# Nanobody design review: ribosome-binding factor A

The target is ribosome-binding factor A from Chrysiogenaceae, or possibly one domain of it.

Target sequence: MSIRTEKVNSLVLQTLSQIIQKEIPLDYGLVNVNSVQTSGDLSMAKVYYGVLGSEDQVAMAIDYIDQHSRSLQHLLNQQLRHMKTVPKLRFIFDQGSEHSVRIARILDELKNKEED

Starting nanobody, numbered sequentially along the chain: QVQLQESGGGLVQAGGSLRLSCAASGRTSSLYDAGWFRQAPGKEREFVAAIRSSGGSTNYADSVKGRFTISRDNAKNTVYLQMNSLKPEDTAVYYCAAVMLDSDGRQEYYWGQGTQVTVSS

The predicted pose of the binder on its target:
């Protein structure tokens, strides 16, 4: 990964995180951007996001982001209009936040069995 | 590096009130949406309330609307949950959560350790 793509990753992450906090209603829980992974030619960026909320809120947030991805892209383009190229965003729900909690629970269960 | 600390829990009679506090310490940023969650014994953790970092927008679970109020004091890096007209079914461990942008520009979830609220009938 080049220094240029890492700089774009950080800029997109910071800018998009601010956009999300302003634009996505709290009805959808607490939405966050976990990481951004920009392609080498800067044409596309994978945006990994997570959601803290009820099961219904998580489901609604995923649907909201899917249906509003073009609007979020537009807002990003406007804030980064000084850049020669702003990557096209692909939003990916990050099961890693859920996965990390699930792994922690599994490790706790194994620890408890060993103590018995 | 960011830590969340809940306080203000305790034992209270039904119909009573409590105010929970969630103080954030460490290197925090202005991107600080926060929420309260609770977990009763034998149940999954459930959403209670959330507050936006800017503009002060709030959202509440239906079970607490009209009784609970979330608020924040940005100067103290603290989020509050005012709980009125408490019911035995409000008994749970209450957790504070926040979404913060750290100094490296990364956005992460942070959880507190929880504070017990017990409402006796």
């Amino acid at each position: 990964m080049s220094i240029r793509t890492e700089k774009v990753n950080s800029l997109v992450l910071q800018t998009l995180s601010q956009i999300i906090q302003k634009e996505i209603p709290l009805d959808y829980g607490l939405v966050n951007v976990n990481s951004v992974q920009t392609s080498g030619d800067l044409s596309m960026a994978k945006v990994y996001y997570g959601v803290l909320g009820s099961e219904d809120q998580v489901a609604m947030a995923i649907d909201y982001i899917d249906q509003h991805s073009r609007s979020l892209q537009h807002l990003l383009n406007q804030q980064l209009r000084h850049m020669k190229t702003v990557p096209k965003l692909r939003f990916i729900f990050d099961q890693g936040s859920e996965h990390s909690v699930r792994i922690a629970r599994i490790l706790d269960e194994l620890k408890n069995k060993e103590e018995d | 590096q960011v830590q969340l600390q809940e306080s203000g829990g305790g034992l209270v009679q039904a119909g009573g009130s409590l105010r929970l506090s969630c103080a954030a310490s460490g290197r925090t940023s202005s991107l600080y949406d926060a929420g309260w969650f609770r977990q009763a014994p034998g149940k999954e953790r459930e959403f209670v309330a959330a507050i936006r970092s800017s503009g002060g927008s709030t959202n509440y679970a239906d079970s607490v609307k009209g009784r609970f109020t979330i608020s924040r004091d940005n100067a103290k890096n603290t989020v509050y949950l005012q709980m009125n007209s408490l019911k035995p079914e409000d008994t749970a461990v209450y957790y504070c959560a926040a979404v913060m942008l750290d100094s490296d520009g990364r956005q992460e979830y942070y959880w507190g350790q929880g504070t017990q609220v017990t409402v006796s009938s």

Every structure and outcome here is a computed prediction, and no binding has been measured.

## 1. Mutant R52L

After R52L, the predicted interface is plausibly far less stable than that of the incumbent, here the starting design. The binder's R52, in CDR2, hydrogen-bonds to the backbone of target Q21 and I24 and rests against target Q21 and L26. With leucine, no reliable pose emerges. Leucine keeps some hydrophobic surface but is shorter and has no side-chain donor, so the lost backbone bonds are a likely cause. R52 stays.

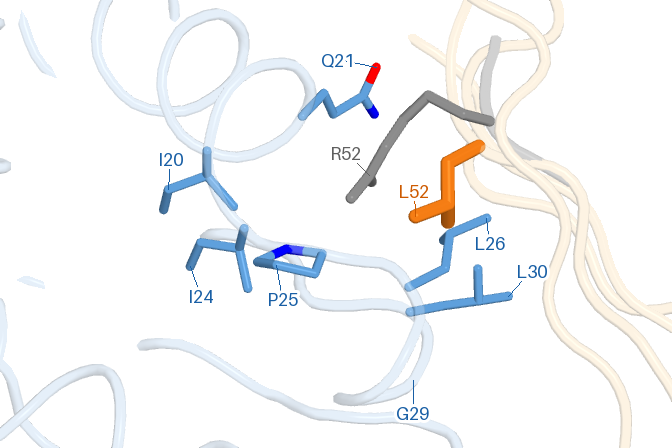
R52L laid onto the earlier pose near target Q21, I24 and L26, with the old side chain gray, the new one orange and target residues blue. Here and below, any dashes link polar atoms that lie close in one sampled model; the text goes by what most predictions agree on, which may be fewer bonds.

## 2. Mutant R106N

My read on R106N is a probable loss in predicted affinity. The binder's R106, in CDR3, only grazes target L13, yet the asparagine mutant has no dependable placement on the target. So light a contact does little to explain the result, and the incumbent stands.

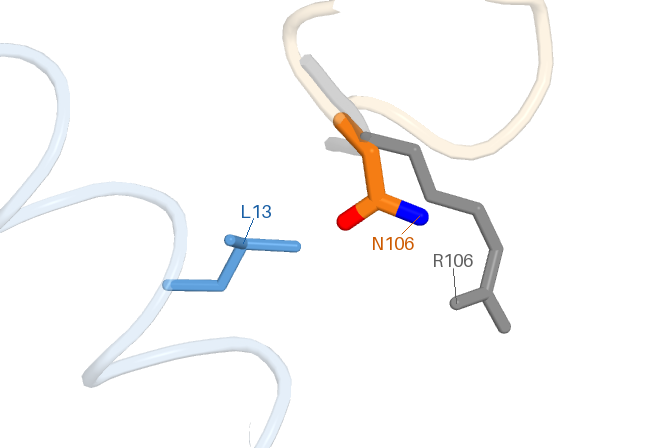
R106N laid onto the earlier pose, beside target L13.

## 3. Mutant D33F

Following D33F, predicted affinity decreases sharply relative to the incumbent. The binder's D33, in CDR1, lies against target Q21, and with phenylalanine the binding mode becomes uncertain. A large nonpolar ring may be a poor substitute for a compact carboxylate beside that glutamine's amide. The change is dropped.

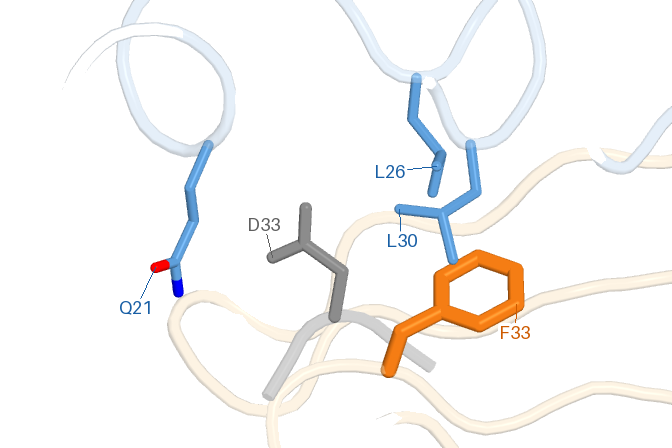
D33F with target Q21, L26 and L30.

## 4. Mutant Y109T

After Y109T, the modelled interface is plausibly as stable as before. The binder's Y109, in CDR3, lies across target N32, G50 and L52, hydrogen-bonding to N32 and to the backbone of G50 and V51. Threonine retains only the L52 contact. The pose shifts, however, and binder N59 gains a hydrogen bond to the backbone of target L26, which may offset the loss. Tyrosine's polar contacts appear dispensable here, but with no gain the incumbent remains.

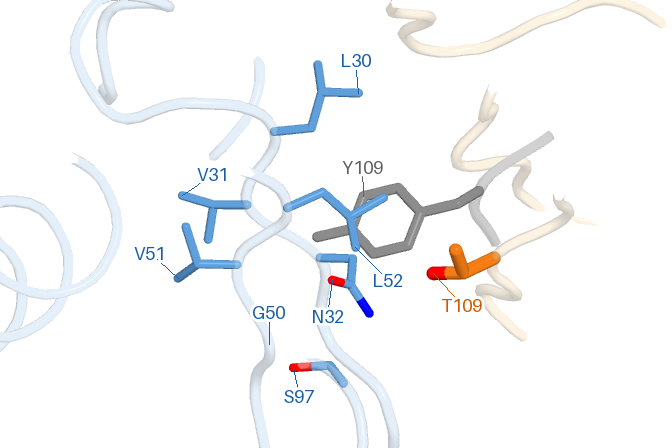
Y109T with target N32, G50, V51 and L52.

## 5. Mutant Q107I

I read Q107I as a probable loss in computed affinity. The binder's Q107, in CDR3, hydrogen-bonds to target S17 and the backbone of target V33 while packing against target N32. The isoleucine mutant cannot be placed with confidence. Its branched hydrocarbon side chain offers nothing to these polar partners, which may account for the decline. Q107 is kept.

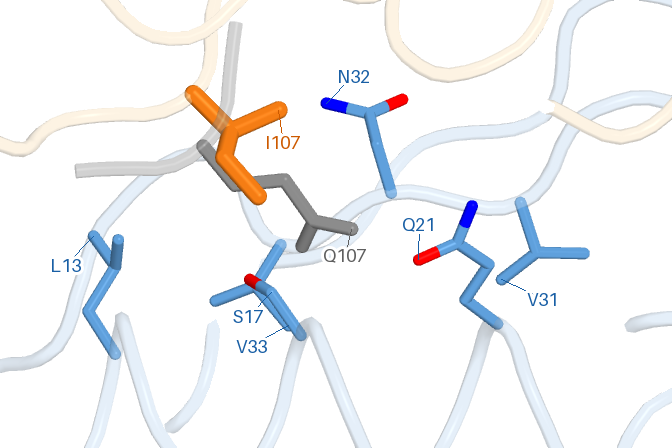
Q107I with target S17, N32 and V33.

## 6. Mutant D33S, Q107N

With D33S and Q107N together, predicted affinity decreases. In the incumbent, binder D33 meets target Q21, and binder Q107 reaches target S17, N32 and V33. The mutant yields no trustworthy pose. Both replacements are polar but shorter, so they may fall short of their partners, although the pair does not reveal which matters more. Neither is carried forward.

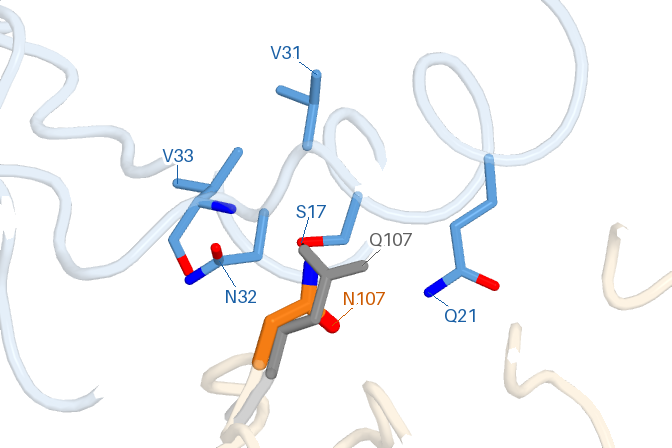
The Q107N change with target S17, N32 and V33.

## 7. Mutant D102E, Y109F

After D102E and Y109F, the predicted interface is plausibly more stable. Binder position 102, in CDR3, makes no lasting target contact as either acid. At 109, removing the hydroxyl gives up tyrosine's hydrogen bonds, but the ring now packs more broadly, against target L30, V31, N32, G50, V51 and L52. The backbone of binder Q107 gains a hydrogen bond to target N32, while Q107 loses its bond to the target V33 backbone and binder N59 loses its bond to target D27.

A nonpolar ring should suit this largely hydrophobic sheet surface, though the two changes are not tested separately. Both enter the new incumbent.

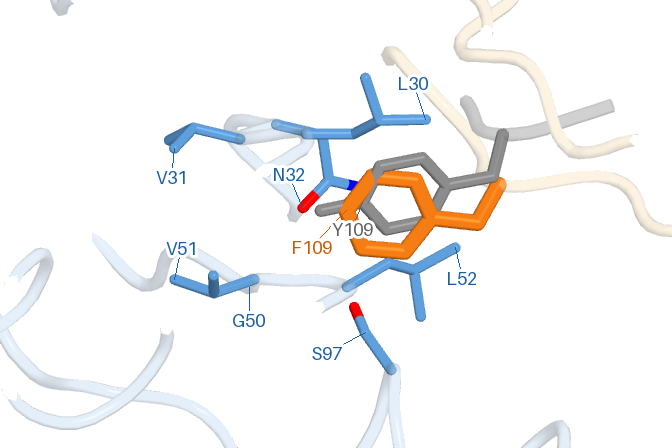
The Y109F change with target L30, V31, N32, G50, V51 and L52.

## 8. Mutant D33M, A50R

My read on D33M with A50R is a probable large loss in predicted affinity. In the incumbent, binder D33 brushes target Q21, L26 and L30, and binder A50, in CDR2, sits against target L26. The mutant has no convincing pose. A long, charged arginine may crowd the leucine that alanine accommodates, while methionine removes the carboxylate near Q21. Either could be responsible, and both are discarded.

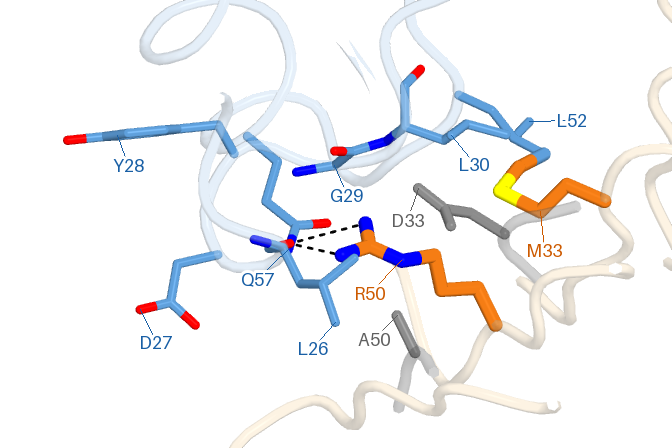
A50R and D33M near target L26, D27 and L30.

## 9. Mutant S53L

Following S53L, predicted affinity increases over the incumbent. The binder's S53, in CDR2, hydrogen-bonds to target Q21 in the starting design but has no persistent contact by this stage, and leucine makes none either. The differences lie in CDR3: binder V99 packs against target L30, and binder Q107 packs against target N32 and forms a backbone-to-backbone hydrogen bond with target V33. The effect seems indirect, perhaps through how the loops settle. This mutant becomes the incumbent.

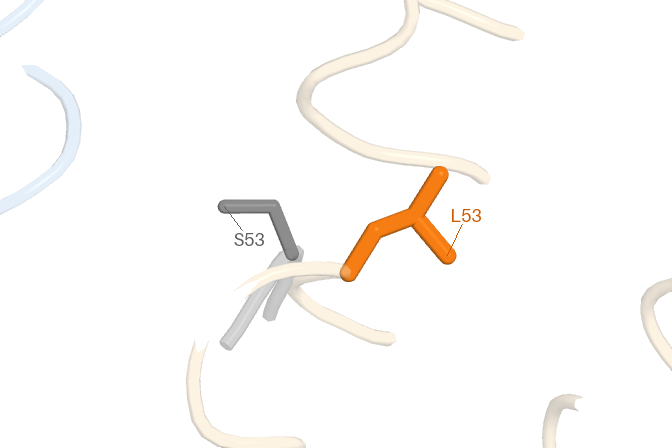
S53L, with no target residue close enough to be drawn.

## 10. Mutant R106Q, F109Y

After R106Q and F109Y, the modelled interface is plausibly much less stable. Binder R106 now packs against target L13 and N34, which glutamine only skims. Tyrosine at 109 keeps just target L52 from phenylalanine's broad footprint. The pose shifts, and the backbone of binder Q107 loses its hydrogen bond to target N32. CDR3 appears to loosen at several points, so neither change can take the blame alone. The incumbent holds.

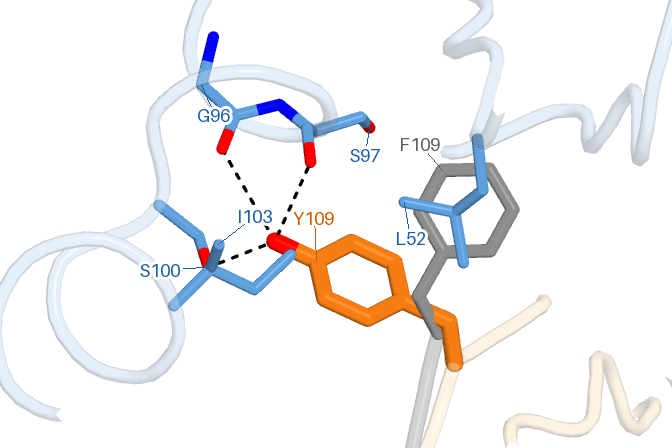
F109Y with the old binder laid onto the new pose, near target L52, S97 and I103.

## 11. Mutant Y32L

I read Y32L as a probable large gain in predicted affinity. The binder's Y32, in CDR1, packs against target Q21 and hydrogen-bonds to it through its own backbone. Leucine keeps the packing without that bond. The contacts do not explain so large a gain, though a smaller side chain may fit more comfortably against the target helix. L32 joins the incumbent.

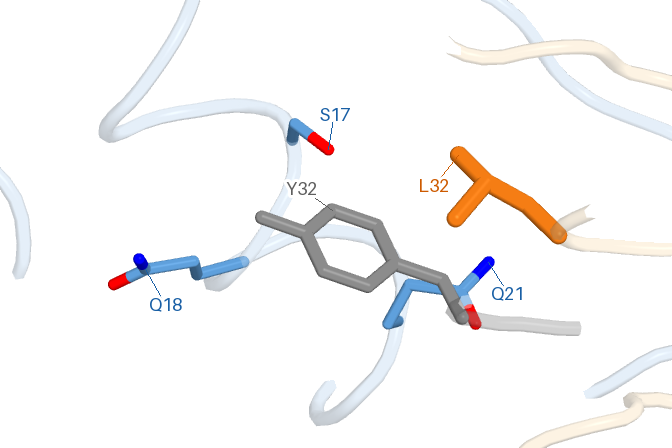
Y32L with target S17, Q18 and Q21.

## 12. Mutant Q107W

Following Q107W, computed affinity decreases steeply. Binder Q107 packs against target S17, N32 and V33, with hydrogen bonds to N32 and the V33 backbone. Tryptophan keeps S17 and N32, including the bond to N32, and reaches target Q21, but loses all contact with V33. Binder L32 also comes away from target Q21. The bulky indole probably disrupts the backbone pairing and intrudes on the space CDR1 uses. Glutamine stays.

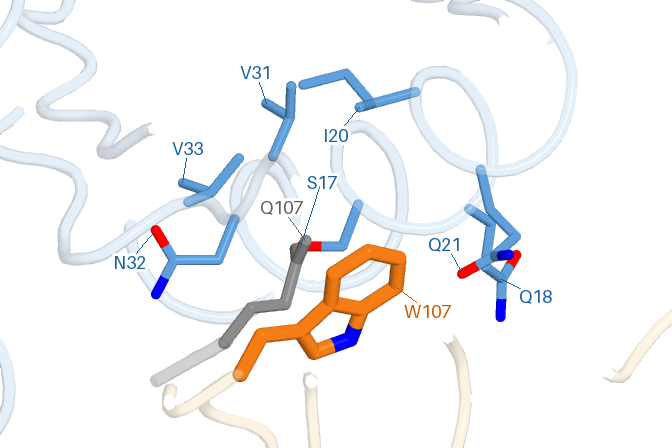
Q107W with target S17, Q21, N32 and V33.

## 13. Mutant D33S, F109Y

After D33S and F109Y, the predicted interface is plausibly far less stable. Binder D33 now hydrogen-bonds to target Q21 and packs against target L26, whereas serine has only glancing contact with target Q21 and L30. Tyrosine at 109 again retains only target L52. Binder L32 loses target Q21, and binder Q107 loses its backbone pairing with target V33. Both the helix and sheet contacts weaken, and the two changes cannot be disentangled here. Neither is kept.

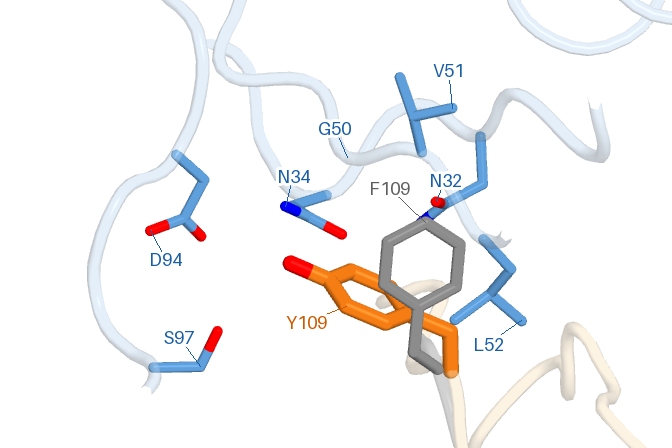
The F109Y change with target N32, G50, V51 and L52.

## 14. Mutant D33N, G35R

My read on D33N with G35R is a probable heavy loss in predicted affinity. Binder D33 engages target Q21 and L26, while binder G35, also in CDR1, lies just within reach of target L30. The mutant's placement is unreliable. Asparagine preserves aspartate's size but not its charge, and arginine adds bulk and charge near a hydrophobic residue. Crowding is a reasonable guess, but it is not isolated. The incumbent is unchanged.

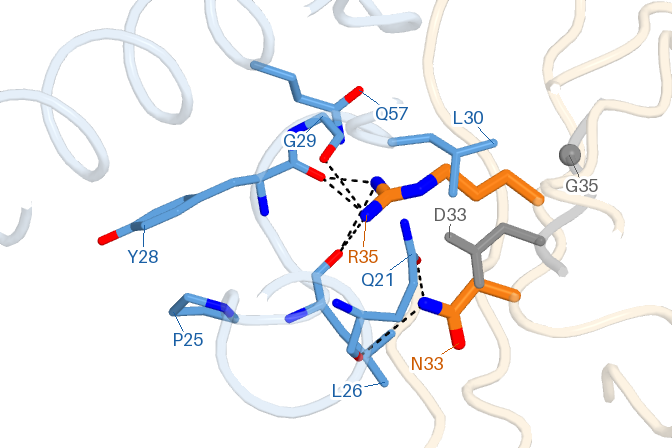
G35R and D33N near target Q21, L26 and L30.

## 15. Mutant G105S

Following G105S, predicted affinity is maintained. The binder's G105, in CDR3, only brushes target L13 and Q14. Serine packs against both and hydrogen-bonds to Q14. An exposed hydrogen bond competes with water, which may be why the added contact brings no clear benefit. The incumbent keeps glycine.

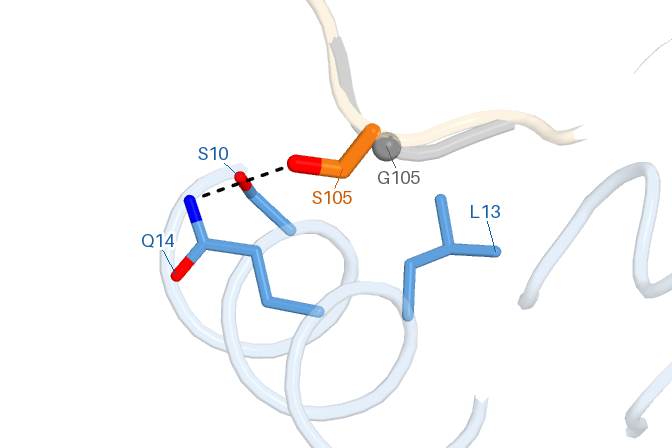
G105S with target S10, L13 and Q14.

## 16. Mutant D33S

After D33S alone, the modelled interface is plausibly much less stable. The binder loses aspartate's hydrogen bond to target Q21 and its packing against target L26, with serine barely reaching target Q21 and L30. Binder Q107 picks up packing and a hydrogen bond with target Q21, plus a bond to the target S17 backbone, but these evidently do not compensate.

Serine probably lacks the reach and accepting strength of the carboxylate. Since D33S is so costly by itself, mutant 13 says little about F109Y. D33 is retained.

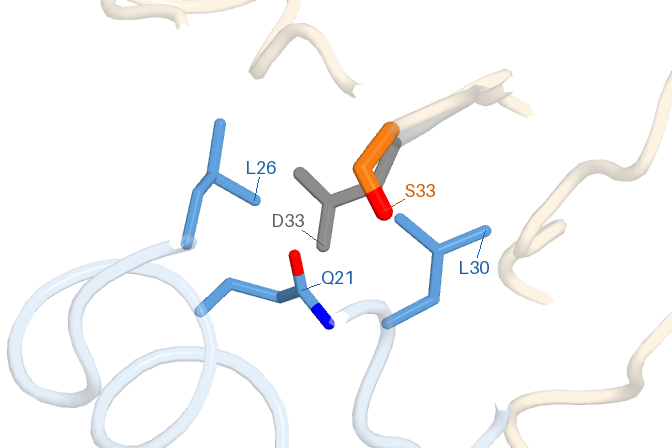
D33S with target Q21, L26 and L30.

## 17. Mutant F109N

I read F109N as a probable loss in computed affinity. Asparagine hydrogen-bonds to target N32 and touches target L52, but gives up the ring's packing against target L30, V31, G50 and V51. Binder D33, A97 and V99 gain contacts with target L30, L52 and N32, respectively, while binder L32, D33 and F37 lose theirs with target Q21, L26 and L52. The new polar bond and the reshuffling seem a poor exchange for the ring's coverage. F109 stays.

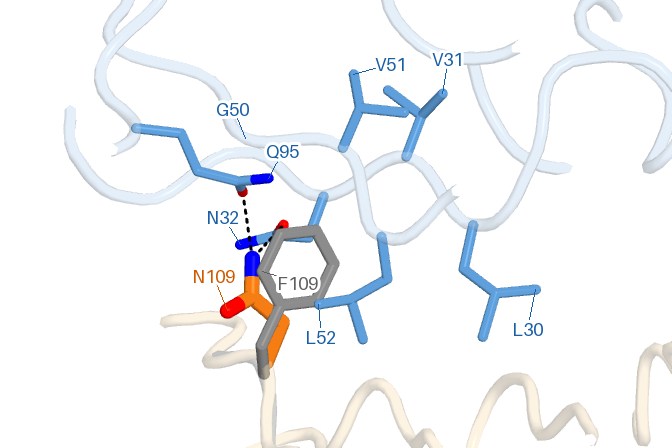
F109N with target L30, N32, G50 and L52.

## 18. Mutant A50P

Following A50P, predicted affinity decreases markedly. Proline packs against target L26 as alanine does, but binder N59 loses both its packing and its backbone-directed hydrogen bond with that leucine. Framework F47 of the binder gains contacts with target G29 and L30. Proline restricts the backbone and removes an amide hydrogen, so it may distort the way CDR2 receives L26. The change is rejected.

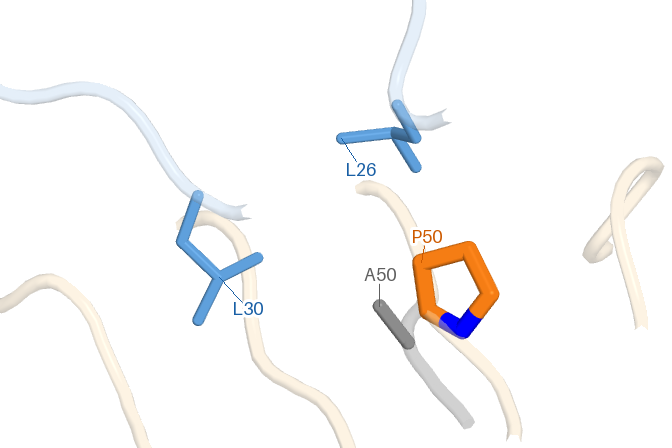
A50P with target L26 and L30.

## 19. Mutant F109L

After F109L, the predicted interface is plausibly far less stable. Leucine still meets target N32, G50, V51 and L52, but not target L30 or V31. Binder F37 also loses target L52, and binder N59 loses its hydrogen bond to the target L26 backbone. Hydrophobicity alone seems insufficient, and the flat ring may help hold neighboring contacts in place. The contacts do not clearly explain why leucine fares worse than asparagine. The incumbent stands.

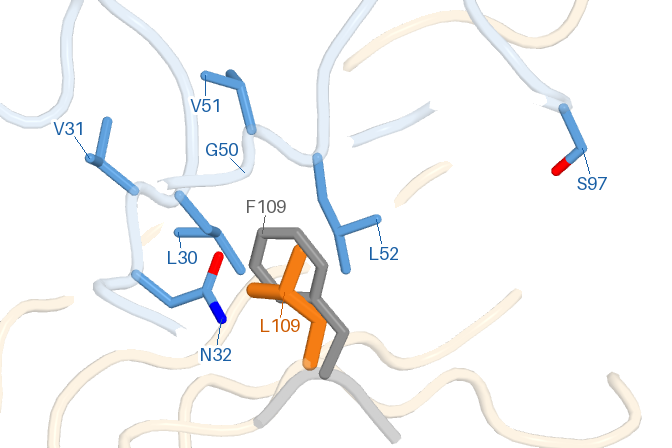
F109L with target L30, V31, N32, G50, V51 and L52.

## The resulting design and what the target favors

The best design is mutant 11, which carries Y32L, S53L, D102E and Y109F. It has a confidently modelled interface and is predicted to bind far better than the starting nanobody.

Final sequence: QVQLQESGGGLVQAGGSLRLSCAASGRTSSLLDAGWFRQAPGKEREFVAAIRLSGGSTNYADSVKGRFTISRDNAKNTVYLQMNSLKPEDTAVYYCAAVMLESDGRQEFYWGQGTQVTVSS

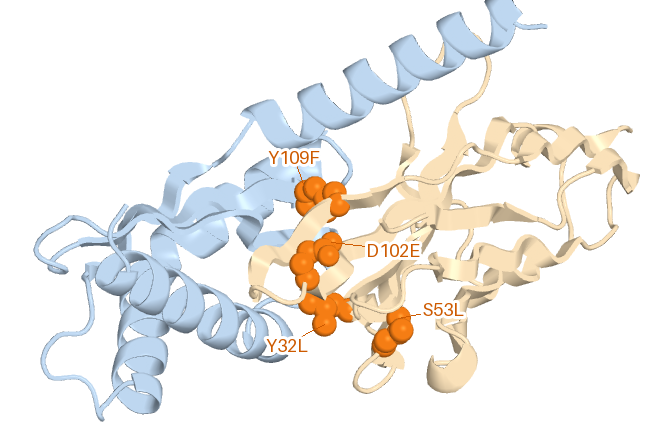
The whole final complex, with the target pale blue, the binder pale orange and side chains that differ from the start as orange spheres.

Around target Q21, I24 and L26, the predictions favor well-placed hydrogen bonds backed by compact packing. Binder R52 supplies long donors to the target backbone, D33 supplies an acceptor for Q21, and leucine suits position 32 better than tyrosine. A small alanine at binder position 50 accommodates target L26, with N59 alongside. Leucine at 53 is favored without touching the target.

On the target sheet, from L30 to N32 and G50 to L52, the predictions favor a flat nonpolar ring at binder position 109, supported by V99 and framework F37 and W111. Threonine matches the starting tyrosine, but neither asparagine nor leucine matches phenylalanine. Binder position 107 is best left as glutamine, allowing backbone pairing with target V33, and 106 as arginine. Position 105 tolerates glycine or serine. Binder E44 and R45 sit near like charges, target E55 and R102, and remain untested.

The predictions argue against removing the donors at binder position 52, shrinking or greatly enlarging D33, putting proline at 50, and placing hydrophobic bulk at 107. Arginine at 35 or 50 is also suspect, though each appears only alongside a change to D33.